Replacing residues in a nanobody against a streptococcal leucine rich protein

The target is the leucine rich protein of Streptococcus sp. DD13, possibly just one domain of it: MESDLQAVFQEEQALLTSFQETSGTGQFVSYPNLLLWGVTNGASFPLIRRFLKTEILVNDEMSAIVETLWGNEGNMVKTAQDLYLHRNTLQYKLDKFYQRSGLNLKHLDDLALSYLLLLEK

The starting binder is this nanobody, with both chains numbered sequentially: DVQLVESGGGLVHPGGSLRLSCAASGRTFSLKGVGWFRQAPGKDREFVAAISLNTGRPYYADSVQGRFTISRDNDKNSVYLQMNSLKPEDTAVYYCAAGLRFIGYRREDKYDYWGRGTQVTVSS

The predicted pose of the binder on its target:
Amino acid sequence: MESDLQAVFQEEQALLTSFQETSGTGQFVSYPNLLLWGVTNGASFPLIRRFLKTEILVNDEMSAIVETLWGNEGNMVKTAQDLYLHRNTLQYKLDKFYQRSGLNLKHLDDLALSYLLLLEK
Amino acid sequence: DVQLVESGGGLVHPGGSLRLSCAASGRTFSLKGVGWFRQAPGKDREFVAAISLNTGRPYYADSVQGRFTISRDNDKNSVYLQMNSLKPEDTAVYYCAAGLRFIGYRREDKYDYWGRGTQVTVSS
């Protein structure tokens, strides 16, 4: 448990260092944006990547939400309708995903990251 | 334009297996998803299975989960539905459908192209 947190922290620091080496040390970046940058630039963060993929792939419901939200360009109302969910139920499921993953799928960077992780084999 | 042709239907005994194929032709690079739907006599058409062509992930109706497998071949012009442990309740005309977007995969109104269907009959 504690060693896992240390390993994740070390991955986060290495990823931030790589970002700063490419983009400049004065650049601000949110955590989801840093991860998105890492995916698109081929950066190594295997523990975080595996954890996030597990959260998205844990069941068909979450992967379907990510795919449908992506196909609907982030539209929550259309996504709920397309999945035969009440809007409040979809919001609840997104909140639980945020609690588990730290990713808010209502934000474009978080959704884009999640979808890119689904594309990976 | 996209055309879909189903094949592989037939008559089988309960517990048997069939493999349905959906061959797509035309502007297939624009497709984002393929679904299988079925219609029993006197009933509404219902969702069976779908596959996202971008992610490769399959999705199933609860009634077929664990018995049916949807897949695509490497050339991506054909999608298959392997149906195992067939029951009389699976008797229906099975339709292949394809969409330009992968949204509402359970909803037939979200698919843009449809095949003519293939009959599957499960009987003693």
């Amino acid at each position: 448990m504690e060693s896992d947190l240390q390993a994740v922290f070390q991955e986060e620091q290495a990823l931030l260092t790589s970002f700063q080496e490419t983009s400049g040390t004065g650049q601000f970046v949110s955590y989801p944006n840093l991860l998105l940058w890492g995916v698109t630039n081929g950066a190594s963060f295997p523990l975080i990547r595996r954890f996030l993929k597990t959260e998205i792939l844990v069941n068909d419901e979450m992967s379907a939400i990510v795919e449908t939200l992506w196909g609907n360009e982030g539209n929550m109302v259309k996504t709920a309708q397309d999945l035969y969910l009440h809007r409040n139920t979809l919001q609840y499921k997104l909140d639980k995903f945020y609690q588990r993953s730290g990713l808010n799928l209502k934000h474009l960077d978080d959704l884009a990251l999640s979808y890119l992780l689904l594309l990976e084999k | 334009d996209v055309q879909l042709v189903e094949s592989g239907g037939g008559l089988v005994h309960p517990g048997g297996s069939l493999r349905l194929s959906c061959a797509a032709s035309g502007r297939t690079f624009s497709l984002k998803g393929v679904g299988w739907f079925r219609q029993a006599p006197g009933k509404d058409r219902e969702f069976v299975a779908a596959i996202s062509l971008n992610t490769g992930r399959p999705y199933y109706a609860d009634s077929v989960q664990g018995r049916f497998t949807i897949s695509r071949d490497n050339d991506k012009n054909s999608v298959y539905l392997q149906m195992n442990s067939l029951k009389p309740e699976d008797t229906a005309v099975y339709y292949c459908a394809a969409g330009l977007r992968f949204i509402g995969y359970r909803r037939e109104d979200k698919y843009d192209y449809w095949g003519r269907g293939t009959q599957v009959t499960v009987s003693s």

All structures here are modeled, and every statement about binding is a prediction rather than a measurement.

Engineered into the starting design, T55D is predicted to loosen binding sharply. The binder's Thr55, in CDR2, hydrogen bonds to the target's Glu67 and packs against both it and Tyr115. The mutant finds no reliable pose, plausibly because aspartate brings a negative charge right up to the glutamate.

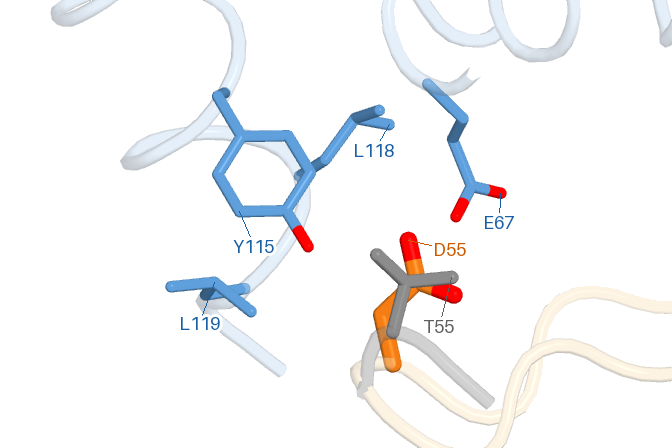
T55D overlaid on the earlier pose near the target's Glu67 and Tyr115, with the old side chain gray, the new one orange and target residues blue. Only one of the repeated predictions is pictured each time, with dashes for its possible hydrogen bonds; a bond that most other predictions lack is treated as absent in the text.

With R57K+I103T present, the modeled hold on the target stays about the same. In CDR2, lysine keeps the arginine's salt bridge to the target's Asp60 but gives up its hydrogen bond to Ser63 and its contact with the target's Leu57. In CDR3, threonine still meets the target's Gly71 and Asn72 and adds Thr68. Elsewhere, the binder's Tyr59 loses its hydrogen bond to Ser63 and its Arg107 loses a salt bridge to Asp82. Gains and losses may cancel, and the starting design stays.

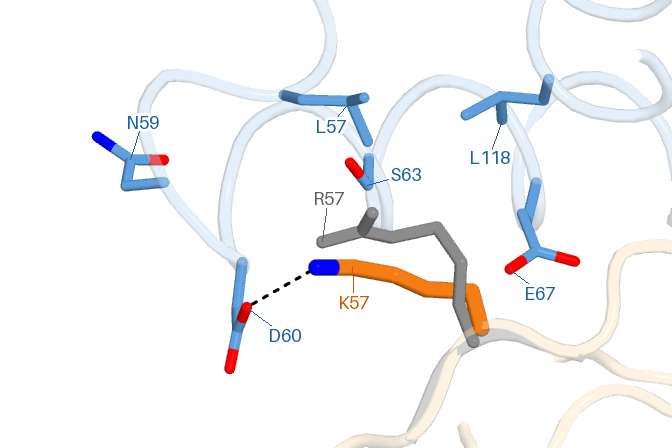
R57K beside the target's Leu57, Asp60 and Ser63.

Predicted affinity following P58M+G104K falls steeply, and the model cannot settle on a complex. The binder's Pro58 only grazes the target's Asp60, as its Gly104 does Thr68 and Asp82, so lost contacts explain little. Proline and glycine often set a loop's shape, and either replacement could disturb that.

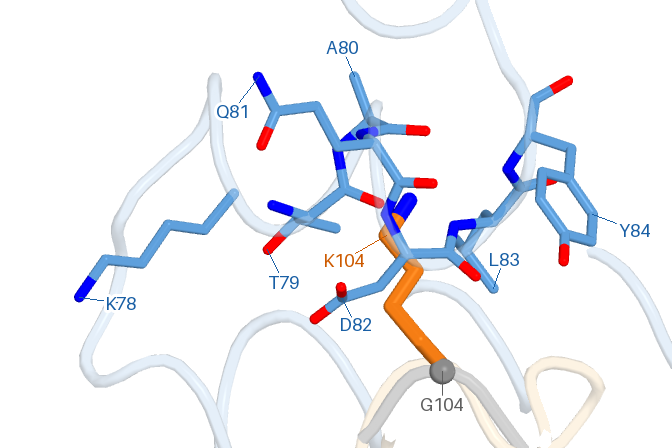
G104K overlaid on the earlier pose near the target's Gln81, Asp82 and Leu83.

G99A+I103P greatly weakens computed binding, again leaving no dependable pose. The binder's Gly99 has no lasting contact with the target, while its Ile103 rests on Gly71 and Asn72. Both replacements restrict the CDR3 backbone, but this mutant cannot separate their effects.

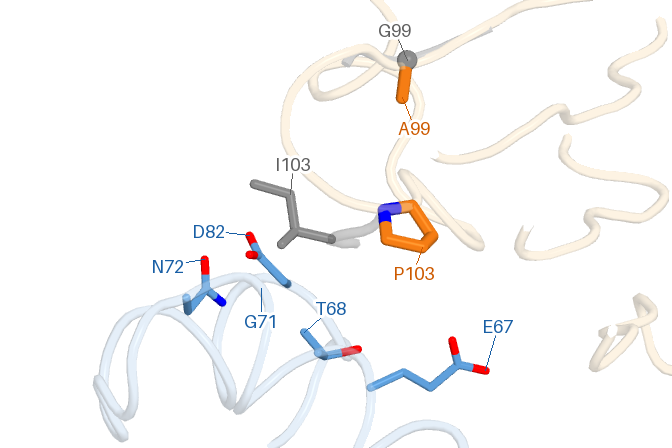
G99A+I103P overlaid on the earlier pose near the target's Thr68, Gly71 and Asn72.

Once F102K is in place, the binder's grip is expected to loosen drastically. Its Phe102, in CDR3, lies against the target's Glu67. Lysine might seem a natural partner for that acid, yet no convincing pose emerges, which suggests that the ring's broad packing surface is worth more here than a positive charge.

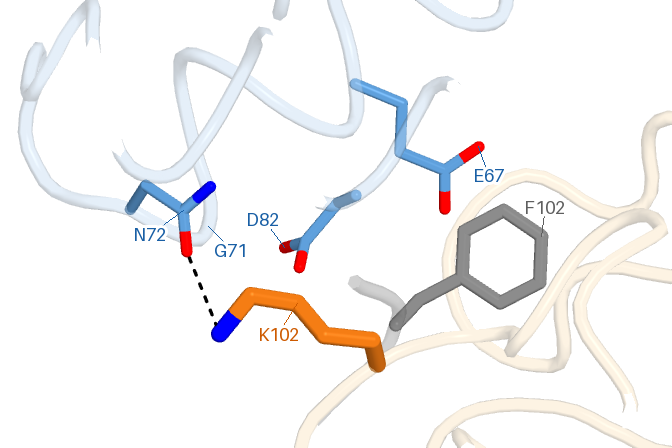
F102K near the target's Glu67 and Gly71.

Predicted affinity increases with R57L. The binder's arginine had a salt bridge to the target's Asp60, a hydrogen bond to Ser63 and contact with the target's own Leu57. Leucine gives up the polar bonds and nestles against the target's Leu57 and Leu118. A compact nonpolar side chain apparently suits this greasy patch better than a long charged one, whose exposed salt bridge must compete with water. This mutant becomes the best design so far.

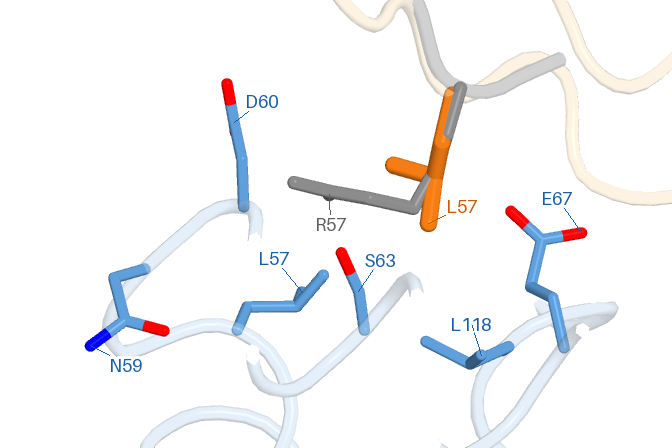
R57L among the target's Leu57, Asp60, Ser63 and Leu118.

Added to that design, I103P loosens modeled binding severely. The binder's Ile103 now sits on the target's Thr68 and Gly71, whereas proline touches Gly71 and Asn72, and the binder's Tyr59 loses its hydrogen bond to Ser63. These shifts seem small for such a drop, so proline's rigid backbone may be the real cost. It could also account for the earlier result with G99A+I103P.

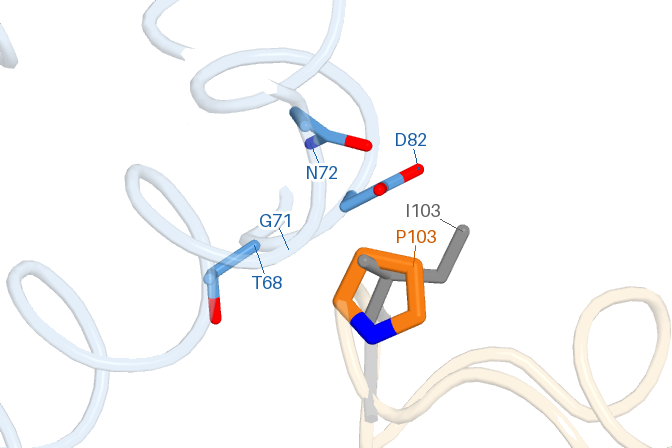
I103P near the target's Thr68, Gly71 and Asn72.

With R107F, the predicted hold loosens. The binder's Arg107, in CDR3, forms a hydrogen bond to the backbone of the target's Gln81 and a salt bridge to Asp82, and it leans on Tyr84. Phenylalanine contacts Leu83 and Tyr84 but can make neither polar bond, and its packing seems not to repay the loss.

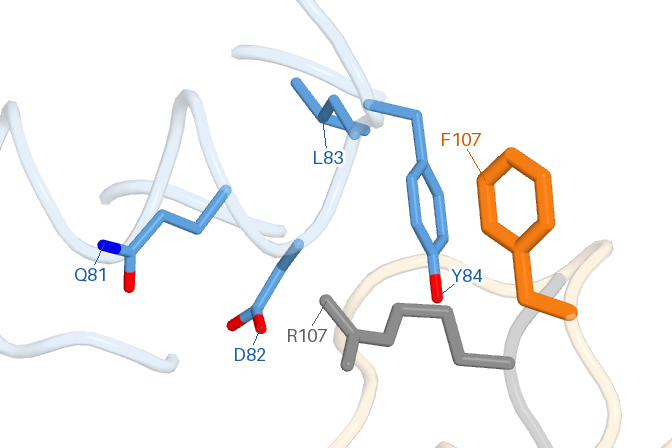
R107F beside the target's Gln81, Asp82, Leu83 and Tyr84.

Computed affinity after T55L+G104T drops far below that of the best design so far, with no trustworthy pose. Leucine removes the hydroxyl through which the binder's Thr55 bonds to the target's Glu67, and adds bulk beside Tyr115 and Leu118. Threonine puts a branched side chain where the binder's Gly104 had none. Either could be responsible.

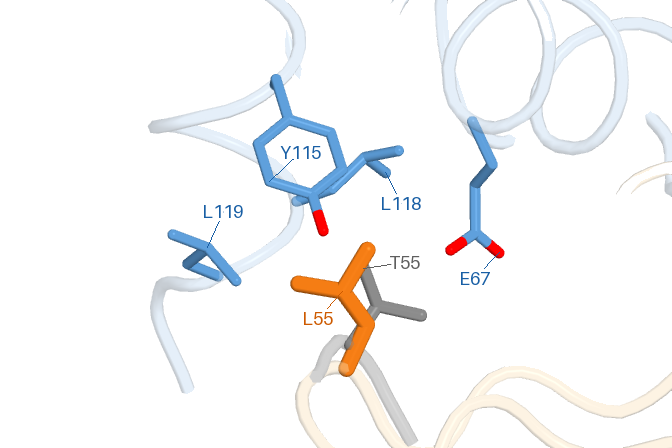
T55L overlaid on the earlier pose near the target's Glu67, Tyr115 and Leu118.

L57Y is predicted to weaken binding by a wide margin. The binder's tyrosine still touches the target's Leu57, and it gains contact with Ser63 and a hydrogen bond to Asp60, but it loses Leu118. Arginine and lysine also favored Asp60 over Leu118, so reaching that leucine looks more valuable than bonding to the acid. The contacts alone do not explain why the drop is so large.

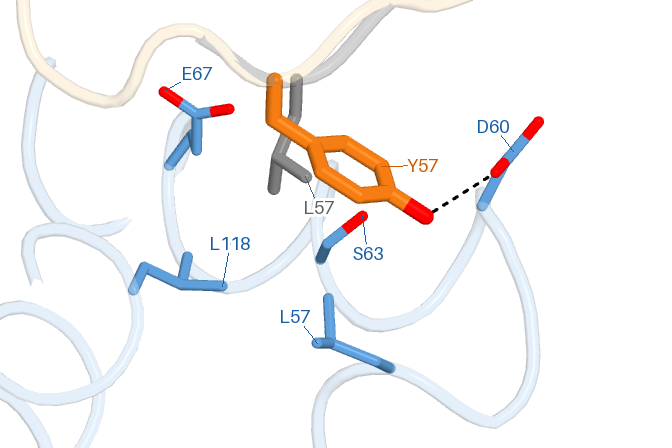
L57Y among the target's Leu57, Asp60, Ser63 and Leu118.

With R101K+I103T, the binder's hold is expected to tighten. Its Arg101 only brushes the target's Gly71 and Asn72, and lysine brushes just Gly71. Threonine at 103 keeps the isoleucine's contacts with Thr68 and Gly71 and adds Asn72, so a smaller polar side chain may suit this fairly polar stretch of helix. Neither replacement is tested alone, however, and I103T brought no net gain alongside R57K. Both join R57L in the best design so far.

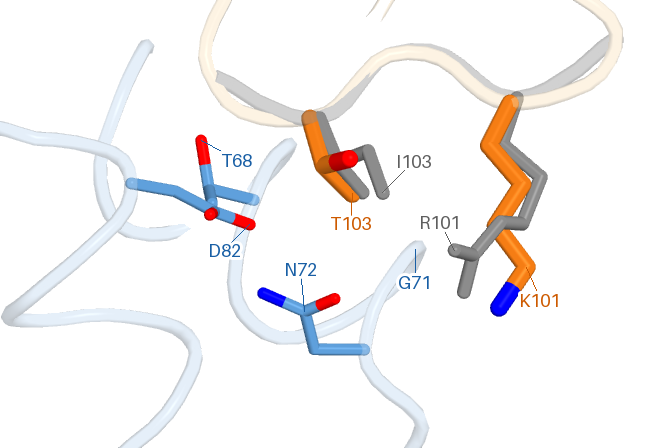
R101K+I103T near the target's Thr68, Gly71 and Asn72.

Predicted affinity following S52V+L57Y decreases sharply, and no reliable pose is found. Valine cannot make the hydrogen bond that the binder's Ser52, in CDR2, gives to the target's Glu67, and tyrosine replaces the leucine that fits against the target's Leu57 and Leu118. Since L57Y was already costly alone, this says little about valine.

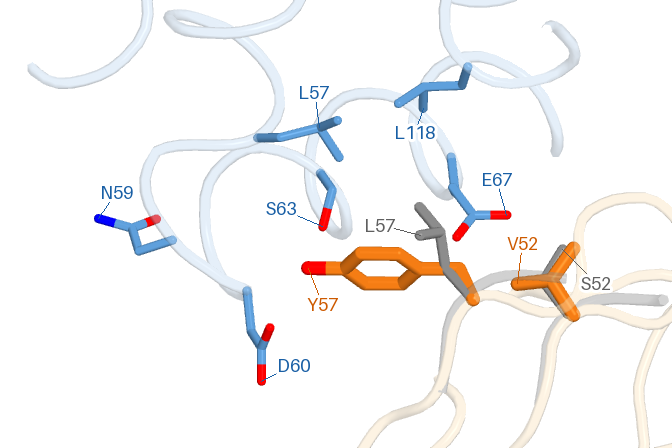
S52V+L57Y overlaid on the earlier pose near the target's Leu57, Glu67 and Leu118.

Built into the best design so far, R107L loosens modeled binding. In this design the binder's arginine bonds to the backbone of the target's Gln81 and packs against Asp82 and Tyr84. Leucine keeps only Tyr84, and the binder's Thr103 also slips off Thr68. As with phenylalanine, a nonpolar side chain seems a poor match for this loop-side edge of the site.

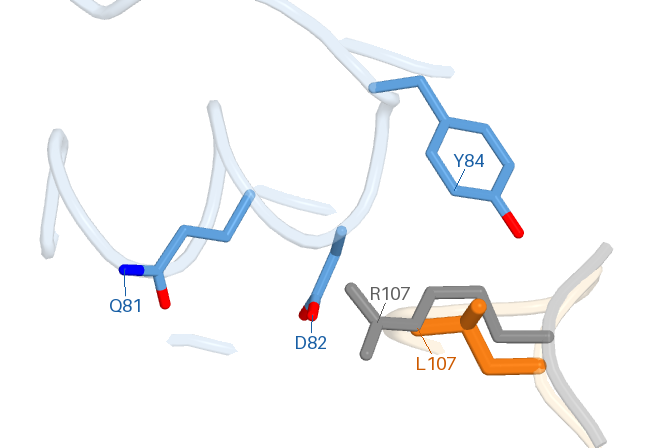
R107L beside the target's Gln81, Asp82 and Tyr84.

When R106S+R107K is present, the computed grip weakens. Lysine at binder position 107 reproduces the arginine's contacts, including the hydrogen bond to the backbone of the target's Gln81. Serine at 106 hardly reaches the target's Tyr84, on which Arg106 had rested. That lost packing is the visible difference, though a cost from the lysine cannot be excluded.

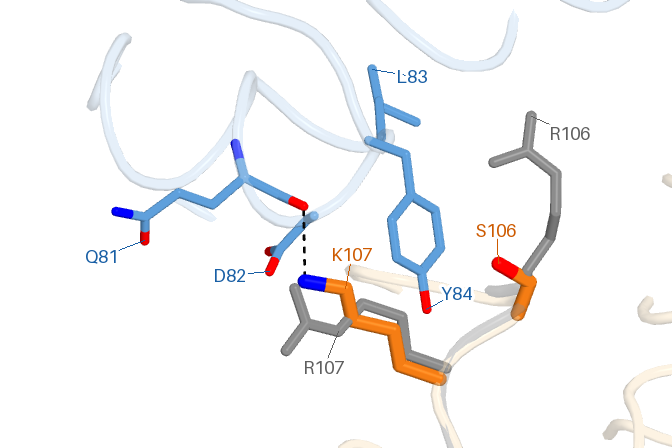
R106S+R107K beside the target's Gln81, Asp82 and Tyr84.

Predicted affinity with S52K+F102Y falls a long way, and the mutant has no convincing pose. The binder's Ser52 and Phe102 both meet the target's Glu67, the first by a hydrogen bond and the second by packing. A long lysine or an extra hydroxyl could crowd that spot, and the two effects cannot be told apart.

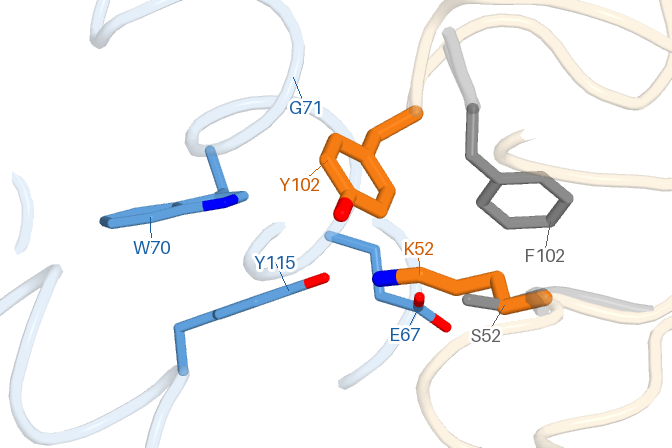
S52K+F102Y overlaid on the earlier pose near the target's Glu67, Trp70 and Tyr115.

The best design overall carries R57L+R101K+I103T. It is predicted to bind far better than the start, with moderate confidence in the modeled interface: DVQLVESGGGLVHPGGSLRLSCAASGRTFSLKGVGWFRQAPGKDREFVAAISLNTGLPYYADSVQGRFTISRDNDKNSVYLQMNSLKPEDTAVYYCAAGLKFTGYRREDKYDYWGRGTQVTVSS

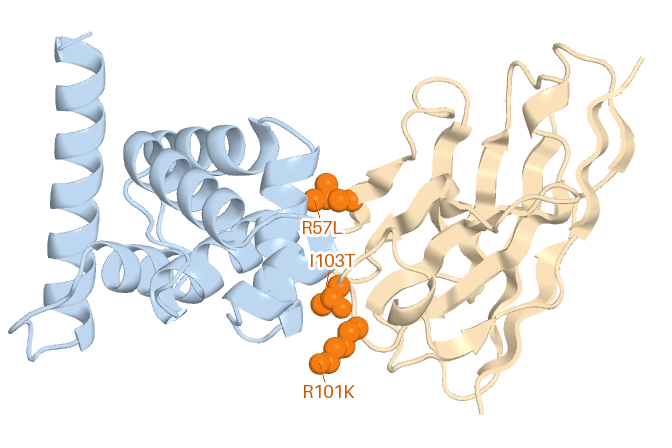
The whole final complex, with the target pale blue, the binder pale orange and the side chains that differ from the start as orange spheres.

The predictions favor a binder that surrounds the target's Glu67 with neutral groups: hydroxyls from Ser52, Thr55 and Tyr59, and the ring of Phe102. The binder's Tyr59 also bonds to the target's Ser63, its Asn54 bonds to Tyr115 and its Tyr105 rests on Ala64, though none of these is varied. At binder position 57 the models prefer leucine, which reaches the target's Leu57 and Leu118, over arginine or tyrosine.

In CDR3 they favor threonine at 103, against the target's Thr68, Gly71 and Asn72, at least when paired with Lys101. They also favor keeping long, basic side chains beside the target's Gln81 to Tyr84, where the binder's Arg106 and Arg107 pack and its Lys110 pairs with Asp82. They argue against an acid at 55, lysine at 102, proline at 103 and nonpolar residues at 107. The binder's Ser52, Pro58, Gly99 and Gly104 are changed only in pairs with other replacements, but every such mutant fares much worse in the models, so leaving them alone is the cautious choice.